Researcher: A methionine in a loop of the target, a DUF1934 domain-containing protein from Streptococcus, lies against a nanobody's CDR2. Numbering runs sequentially along each chain.

Target: MQIKIYNTIQMEEQTELIEEIHDCQWTNKGDYDYLIHQNSQNEKVVIKLNHKELVMTRFSNPKSIMRFLKGNLDFAAIPTSMGVQRLVTRTKTFQLDRDSQQLHLIYDLLTDPEADRPLASYDMRIAWGD

Starting nanobody: QVQLVESGGGLVQAGGSLRLSCAASGRISSTDAMGWFRQAPGKERESVAAIIEALGRIHYADSVKGRFTISRDNSKNTVYLQMNSLKPEDTAVYYCAAENLLIAPHTGQGYYWGQGTQVTVSS

In silico complex, binder last:
């Protein structure tokens, strides 16, 4: 089966469109779905999600972690050559449709919880299945 | 797409100075981490210095602190590495790199590398 991730990224001066299509392993354990794939860099990516939260872990060295809490703030830990940069996610839309196997996230990435202007704004759509 | 072109490498005597430049073609944001790596023959590539201007953060490897200075000129889309008090162990190919902080967390993409410039420090 496949995972498809479409992400539209709005920055102050530009828009980026990211499309990913990968082979995917899907496991359900309790209230959570686990979507496991390898990205184009052959890194393992685990997406853990339910109706209220999503955690995306990219197994780089060190790991990249993005956490999203429906209607709320959470954190991101993003590796760079300078070390892991801690940022804040602000989730504005979180819509899971398990019947159609689709998730729609609209979120901002912030420097800190009190930031007025986001570093970027995102419209992410995740679909899995055949 | 982002292309990075290094210049300013060459041969220099120990104790001398060089200034490397990295010109970016394409869009580079103040949120991108930009920096310098180096690789000596038979060794792994190592981070030398990096800057994330939007976060006000600069990093140096311990081996170059106090001798090297990284700076960025946004009007020219260029990053510089001023290398002073050069030592023979600084001999390496120096690579400019850019890391897109806003894209890489999702994809593992957004890492761009220059072709490298040779720095040779003679004793």

What surrounds that methionine?

Modeller: The target's Met82 shares its loop with Thr80 and Ser81, beside strands bearing hydrophobic side chains and the acidic Glu16 and Glu20. Every structure and outcome here is a computer prediction, with no assay behind it.

Researcher: The first design is A33E in CDR1, where alanine has no steady contact. What happens?

Modeller: Predicted binding is stronger, and this becomes the incumbent, the design to beat. Glu33 hydrogen-bonds to the target's Ser81, probably helping because a carboxylate can accept a bond from the hydroxyl and alanine cannot.

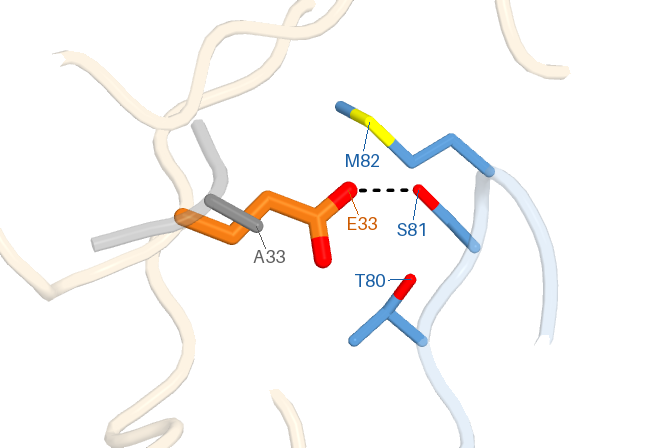
A33E beside target Thr80, Ser81 and Met82, with the old side chain gray, the new one orange and target residues blue. Only one of the repeated predictions is pictured each time, with dashes for its possible hydrogen bonds; the discussion ignores those that don't recur across predictions.

Researcher: What about L55R with R57H in CDR2? Leu55 rests against target Leu87 and Leu119, and Arg57 hydrogen-bonds to target Gln85.

Modeller: Predicted binding is far weaker, so the incumbent stays. Arg55 takes over the Gln85 bond and His57 meets Met82. Trading a hydrophobic contact for a charged group may be costly, though either mutation could be responsible.

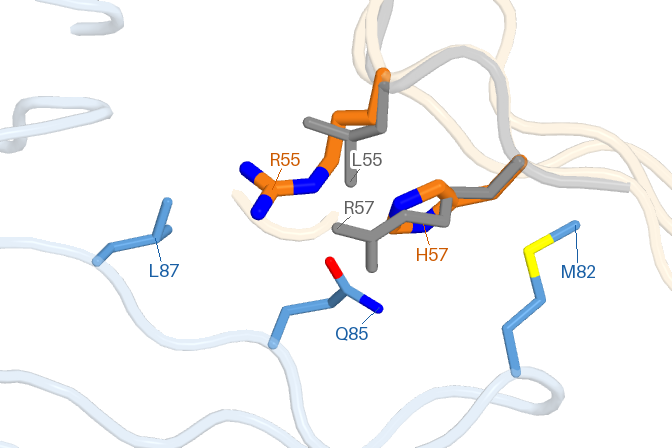
L55R and R57H near target Met82, Gln85 and Leu87, with the old binder overlaid on the new pose.

Researcher: In CDR3, Ile103 touches the target's Ile9 and Ile18. How does I103R fare?

Modeller: Predicted binding is about the same, and the incumbent stands. Arg103 lies along target Ile9 and Met11 and forms a salt bridge with Glu16. That bridge may merely compensate for giving up a branched hydrophobic side chain.

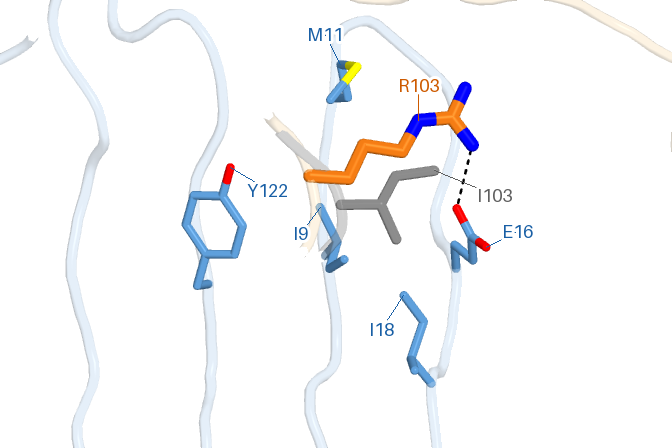
I103R among target Ile9, Met11, Glu16, Ile18 and Tyr122.

Researcher: And A54F with T107N? Ala54 grazes target Thr111 and Leu119, while Thr107's backbone hydrogen-bonds to target Asn39.

Modeller: By the model, this design is about as likely to bind, and neither mutation is kept. Phe54 leans on Thr111 and Leu119, and Asn107 on target Ile18 and Glu20. The binder's Leu55 loses Leu119, so gains and losses may cancel.

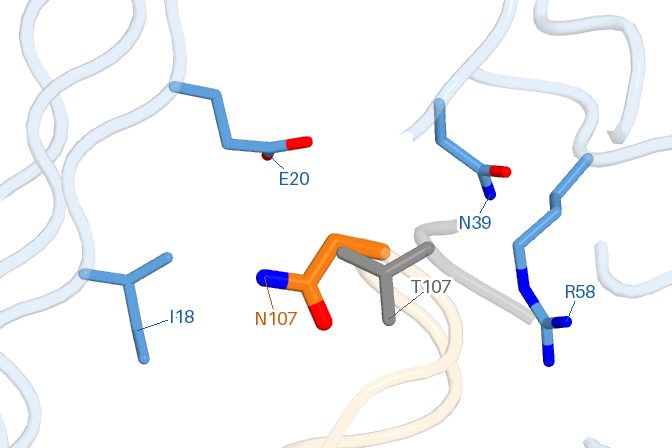
T107N near target Ile18, Glu20, Asn39 and Arg58.

Researcher: Now I103R comes with G110K and Y111R. Ile103 still touches target Ile9 and Ile18, Gly110 has no steady partner, and Tyr111 hydrogen-bonds to target Ser81.

Modeller: The trio is predicted to boost binding and forms the new incumbent. Arg103 pairs with target Glu16 and touches Ile18, while Lys110 only brushes Gln41 and Arg111 brushes Ser81. Since I103R alone changes little, the other mutations or the combination presumably matter. Positive charge may suit this acidic target, but the contacts don't settle it.

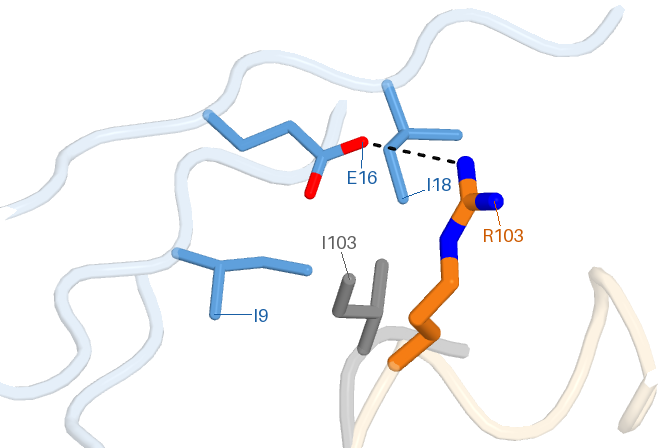
I103R beside target Ile9, Glu16 and Ile18.

Researcher: What do T31V and G108N do? Thr31 touches target Met11, and Gly108 skims target Asn39, Gln41, Glu43 and Arg58.

Modeller: They leave predicted binding weaker, so both are dropped. Val31 touches target Leu119 instead, and Asn108 scarcely meets Ser40 and Gln41. The binder's neighbouring Thr107 and Gln109 each lose a contact, hinting that the loop needs glycine's small size or flexibility, though T31V may contribute.

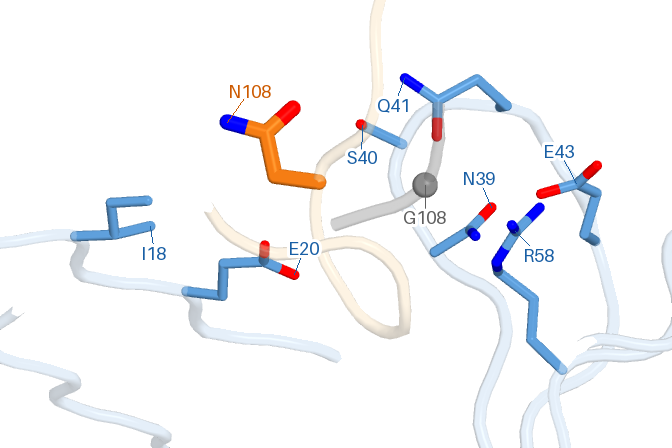
G108N with target Ile18, Glu20, Asn39, Ser40, Gln41, Glu43 and Arg58.

Researcher: Next come H59L and E99V. His59 sits against target Met82, and Glu99 now has no steady contact.

Modeller: This design is more likely to bind, by the model, and takes over as incumbent. Leu59 keeps the Met82 contact, and the binder's Arg57 gains a hydrogen bond to that methionine's backbone. Leucine plausibly suits a greasy partner better. Val99 has no steady contact, but removing an unpaired acid could also help.

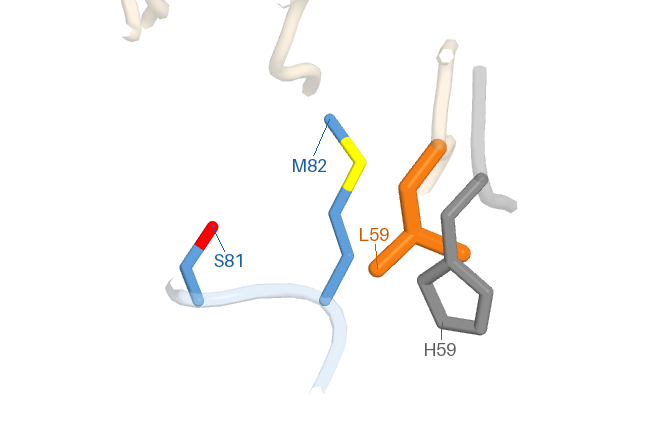
H59L beside target Ser81 and Met82.

Researcher: How about G26L, R103M and A104R? Gly26 has no steady partner, Arg103 engages target Glu16 and Ile18, and Ala104 lightly touches target Asn7, Ile9 and Ile18.

Modeller: Together they are predicted to diminish binding, and the incumbent holds. Arg104 inherits the Glu16 salt bridge and Ile18 contact, Met103 meets target Ile9, Met11 and Glu16, and Leu26 finds no partner. Keeping the bridge is apparently insufficient. The binder's CDR1 also loses contacts, but no single mutation can be blamed.

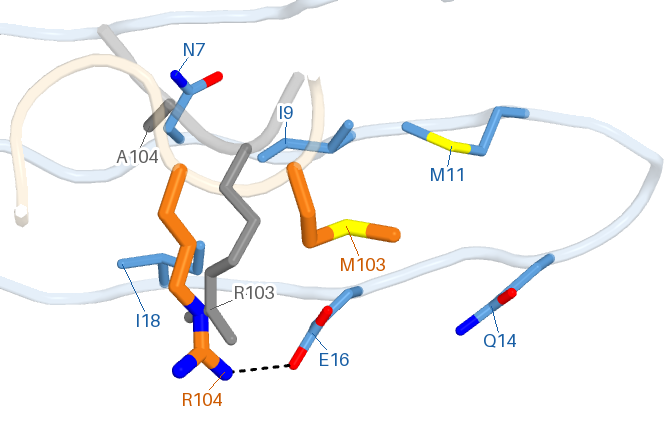
R103M and A104R among target Asn7, Ile9, Met11, Gln14, Glu16 and Ile18.

Researcher: Ser30 hydrogen-bonds to target Glu12, and Arg103 has its Glu16 bridge. What follows from S30G with R103H?

Modeller: Weaker predicted binding, so neither carries forward. Gly30 loses hold of Glu12. His103 still touches target Ile18 but offers Glu16 a hydrogen bond in place of the salt bridge. Either loss beside these acids could account for the result.

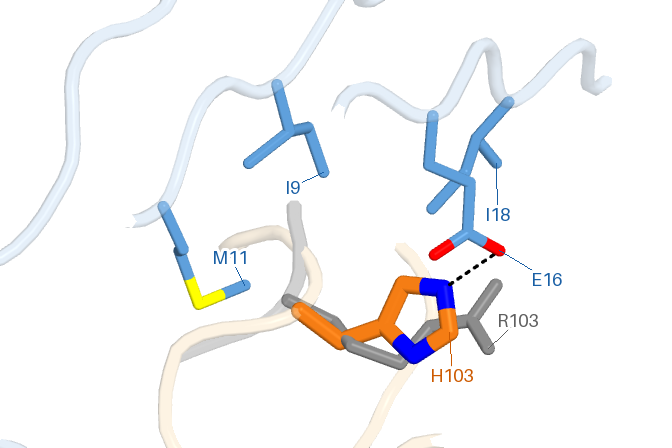
R103H near target Ile9, Met11, Glu16 and Ile18.

Researcher: And G26K with T31I? Gly26 has no steady contact, while Thr31 nestles against target Met11 and Leu119.

Modeller: The model makes this design far less likely to bind, and the incumbent remains. Neither new residue holds the target, and the binder's Ser30 loses its backbone bond to Glu12. CDR1 seems to shift, perhaps because of added bulk at 31 or the loss of glycine at 26.

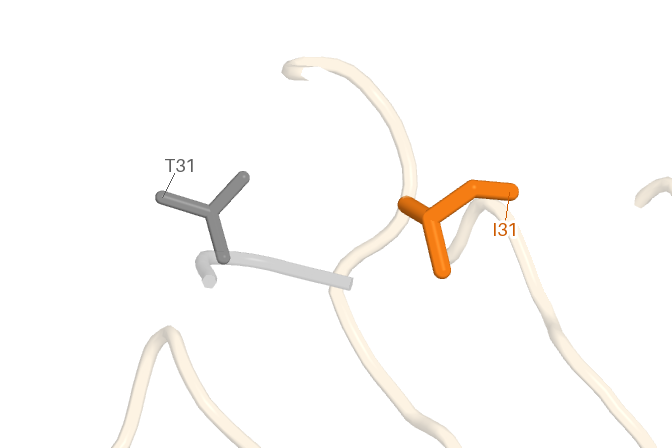
T31I, with the old binder overlaid on the new pose and no target residue near enough to draw.

Researcher: What of S29G with P105R? Ser29 touches target Met11. Pro105 lies against target Met56 and Met66, with a backbone hydrogen bond to Arg58.

Modeller: Predicted binding is weaker, and the pair is set aside. Gly29 only grazes target Glu12. Arg105 keeps the backbone bond and reaches Met66, Ile78 and Tyr122, but leaves Met56. This largely hydrophobic patch may prefer compact proline, although S29G clouds the comparison.

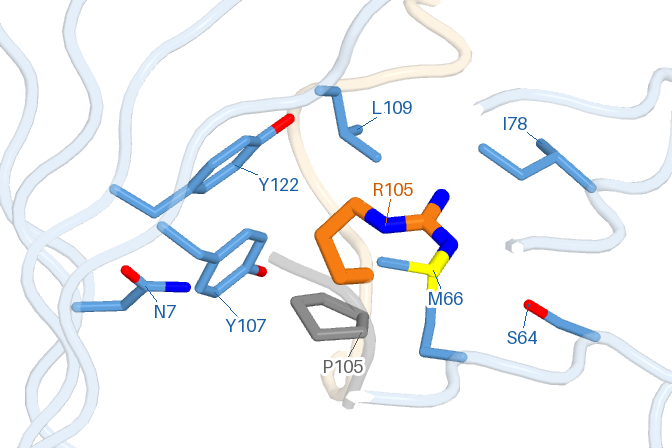
P105R with target Asn7, Ser64, Met66, Ile78, Tyr107, Leu109 and Tyr122.

Researcher: E33A and R103I restore two starting residues. Glu33 bonds to target Ser81's side chain and backbone, and Arg103 engages target Glu16 and Ile18. What is the effect?

Modeller: They are predicted to diminish binding greatly, so the incumbent keeps both charges. Ala33 has no steady contact, and Ile103 just skims target Ile9 and Tyr122. Given the earlier single mutations, losing Glu33 is probably the larger cost.

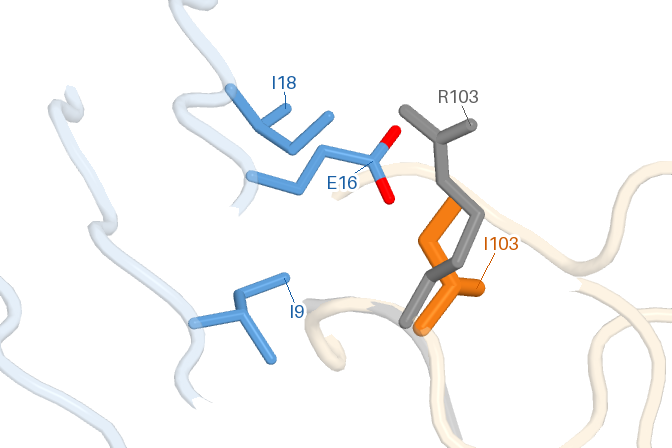
R103I beside target Ile9, Glu16 and Ile18.

Researcher: What does M34I do alone? Met34 has no steady contact with the target.

Modeller: It leaves predicted binding essentially unchanged and isn't adopted. Ile34 has no steady contact either. This position usually faces a nanobody's core, where another hydrophobic residue may serve equally well.

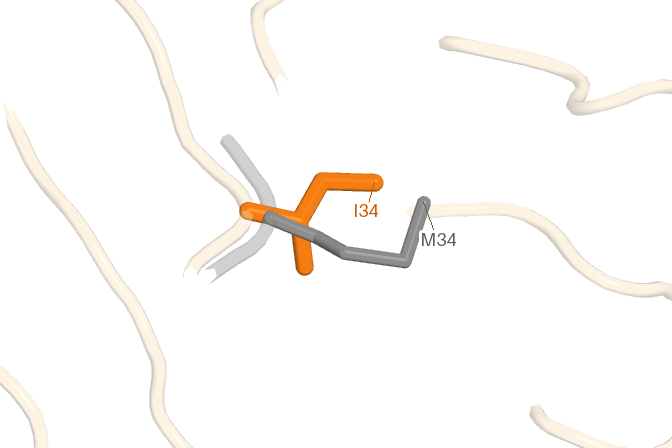
M34I, with no target residue near enough to draw.

Researcher: Then E33P together with M34I? Glu33 holds target Ser81, and Met34 again has no partner.

Modeller: Here predicted binding is much weaker, and the incumbent stays. Pro33 only brushes target Thr80, and Ile34 stays out of contact. Because M34I alone is neutral, E33P is the likely cause: proline cannot replace the carboxylate's hydrogen bonds and may distort the backbone.

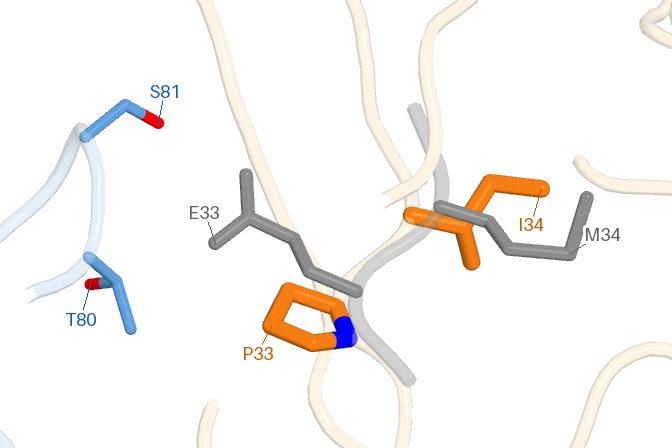
E33P and M34I near target Thr80 and Ser81.

Researcher: How do A54F, R103I and Q109L fare? Ala54 grazes target Leu119, Arg103 engages target Glu16 and Ile18, and Gln109 hydrogen-bonds to target Pro79's backbone.

Modeller: The design is less likely to bind, by the model, and isn't kept. Phe54 meets Leu119, and Ile103 spreads over target Ile9, Met11, Glu16 and Ile18. The binder's Leu109 touches Pro79, its backbone bonding to target Gln41. The extra hydrophobic contact apparently fails to repay the lost polar side-chain bonds.

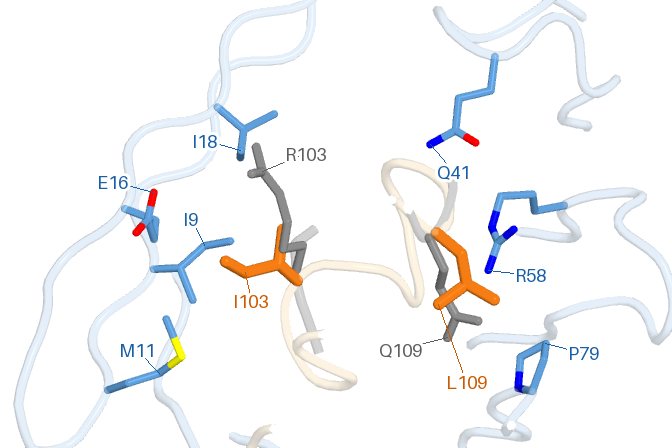
R103I and Q109L with target Ile9, Met11, Glu16, Ile18, Gln41, Arg58 and Pro79.

Researcher: What about P105I by itself, replacing the proline that touches target Met56 and Met66 and bonds through its backbone to Arg58?

Modeller: That mutation is predicted to diminish binding, so proline stays. Ile105 keeps Arg58 and Met66 but loses Met56, as arginine does. Hydrophobicity alone seems insufficient; the ring probably fits better or steadies CDR3.

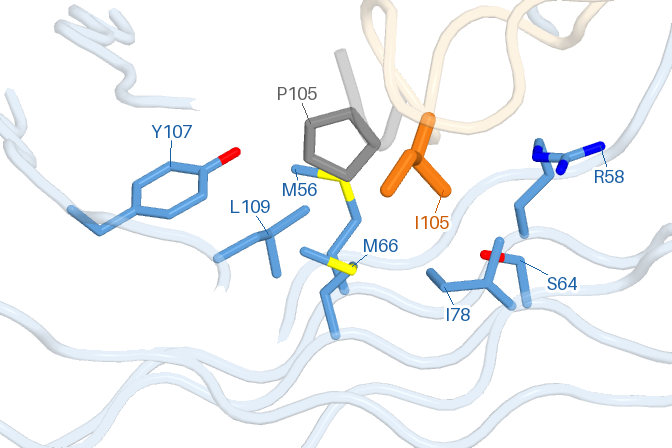
P105I among target Met56, Arg58, Ser64, Met66, Ile78, Tyr107 and Leu109.

Researcher: And R103N with Q109G? Arg103 engages target Glu16 and Ile18, and Gln109 bonds to target Pro79's backbone.

Modeller: Predicted binding comes out weaker, leaving the incumbent in place. Asn103 makes only glancing contact with target Ile9, Glu16, Ile18 and Tyr122, and Gly109 with Gln41. Both replacements seem too short for the former bonds, and their effects can't be separated.

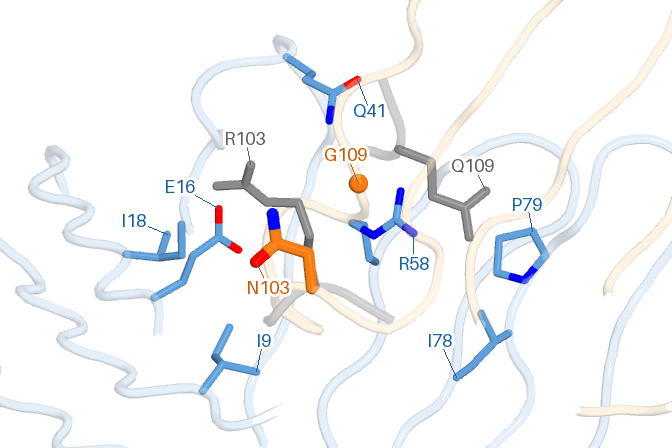
R103N and Q109G with target Ile9, Glu16, Ile18, Gln41, Arg58, Ile78 and Pro79.

Researcher: Which design is best overall?

Modeller: The one carrying A33E, H59L, E99V, I103R, G110K and Y111R. Its predicted binding is far stronger than the starting nanobody's, and its interface is modelled with confidence.

Final nanobody: QVQLVESGGGLVQAGGSLRLSCAASGRISSTDEMGWFRQAPGKERESVAAIIEALGRILYADSVKGRFTISRDNSKNTVYLQMNSLKPEDTAVYYCAAVNLLRAPHTGQKRYWGQGTQVTVSS

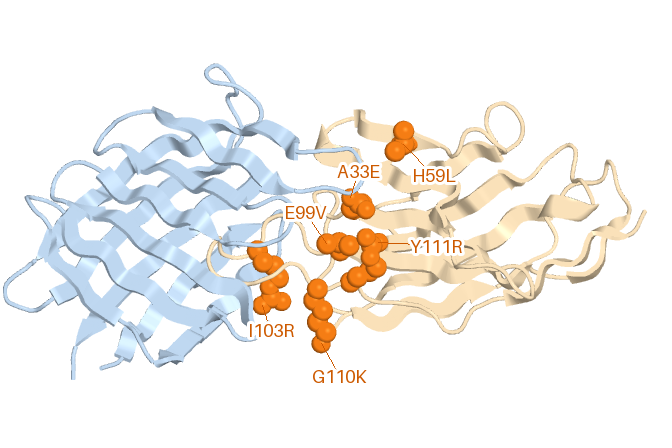
The whole final complex, with the target pale blue, the binder pale orange and side chains that differ from the start as orange spheres.

Researcher: So what does this target want from a binder?

Modeller: The predictions most clearly favor glutamate at binder position 33, bonding to target Ser81, and proline at 105, against target Met56 and Met66. Both are supported by single mutations.

The favored design also surrounds target Met82 with the binder's Ile52, Arg57 and Leu59. Its Leu55 touches target Leu119, while Leu102 covers the hydrophobic patch of target Ile78, Leu87, Leu109 and Leu119. Small polar residues at binder positions 29 to 31 follow target Met11 and Glu12. In CDR3, Arg103 pairs with target Glu16 and Gln109 bonds to Pro79's backbone, though arginine at 103 brings no predicted gain when introduced alone.

The predictions argue against removing Glu33 or Pro105. More tentatively, since these mutations come in groups, they disfavor a charge at 55, bulk at 26, 31 or 108, and trading the polar side chains at 30, 103 and 109 for shorter or purely hydrophobic ones.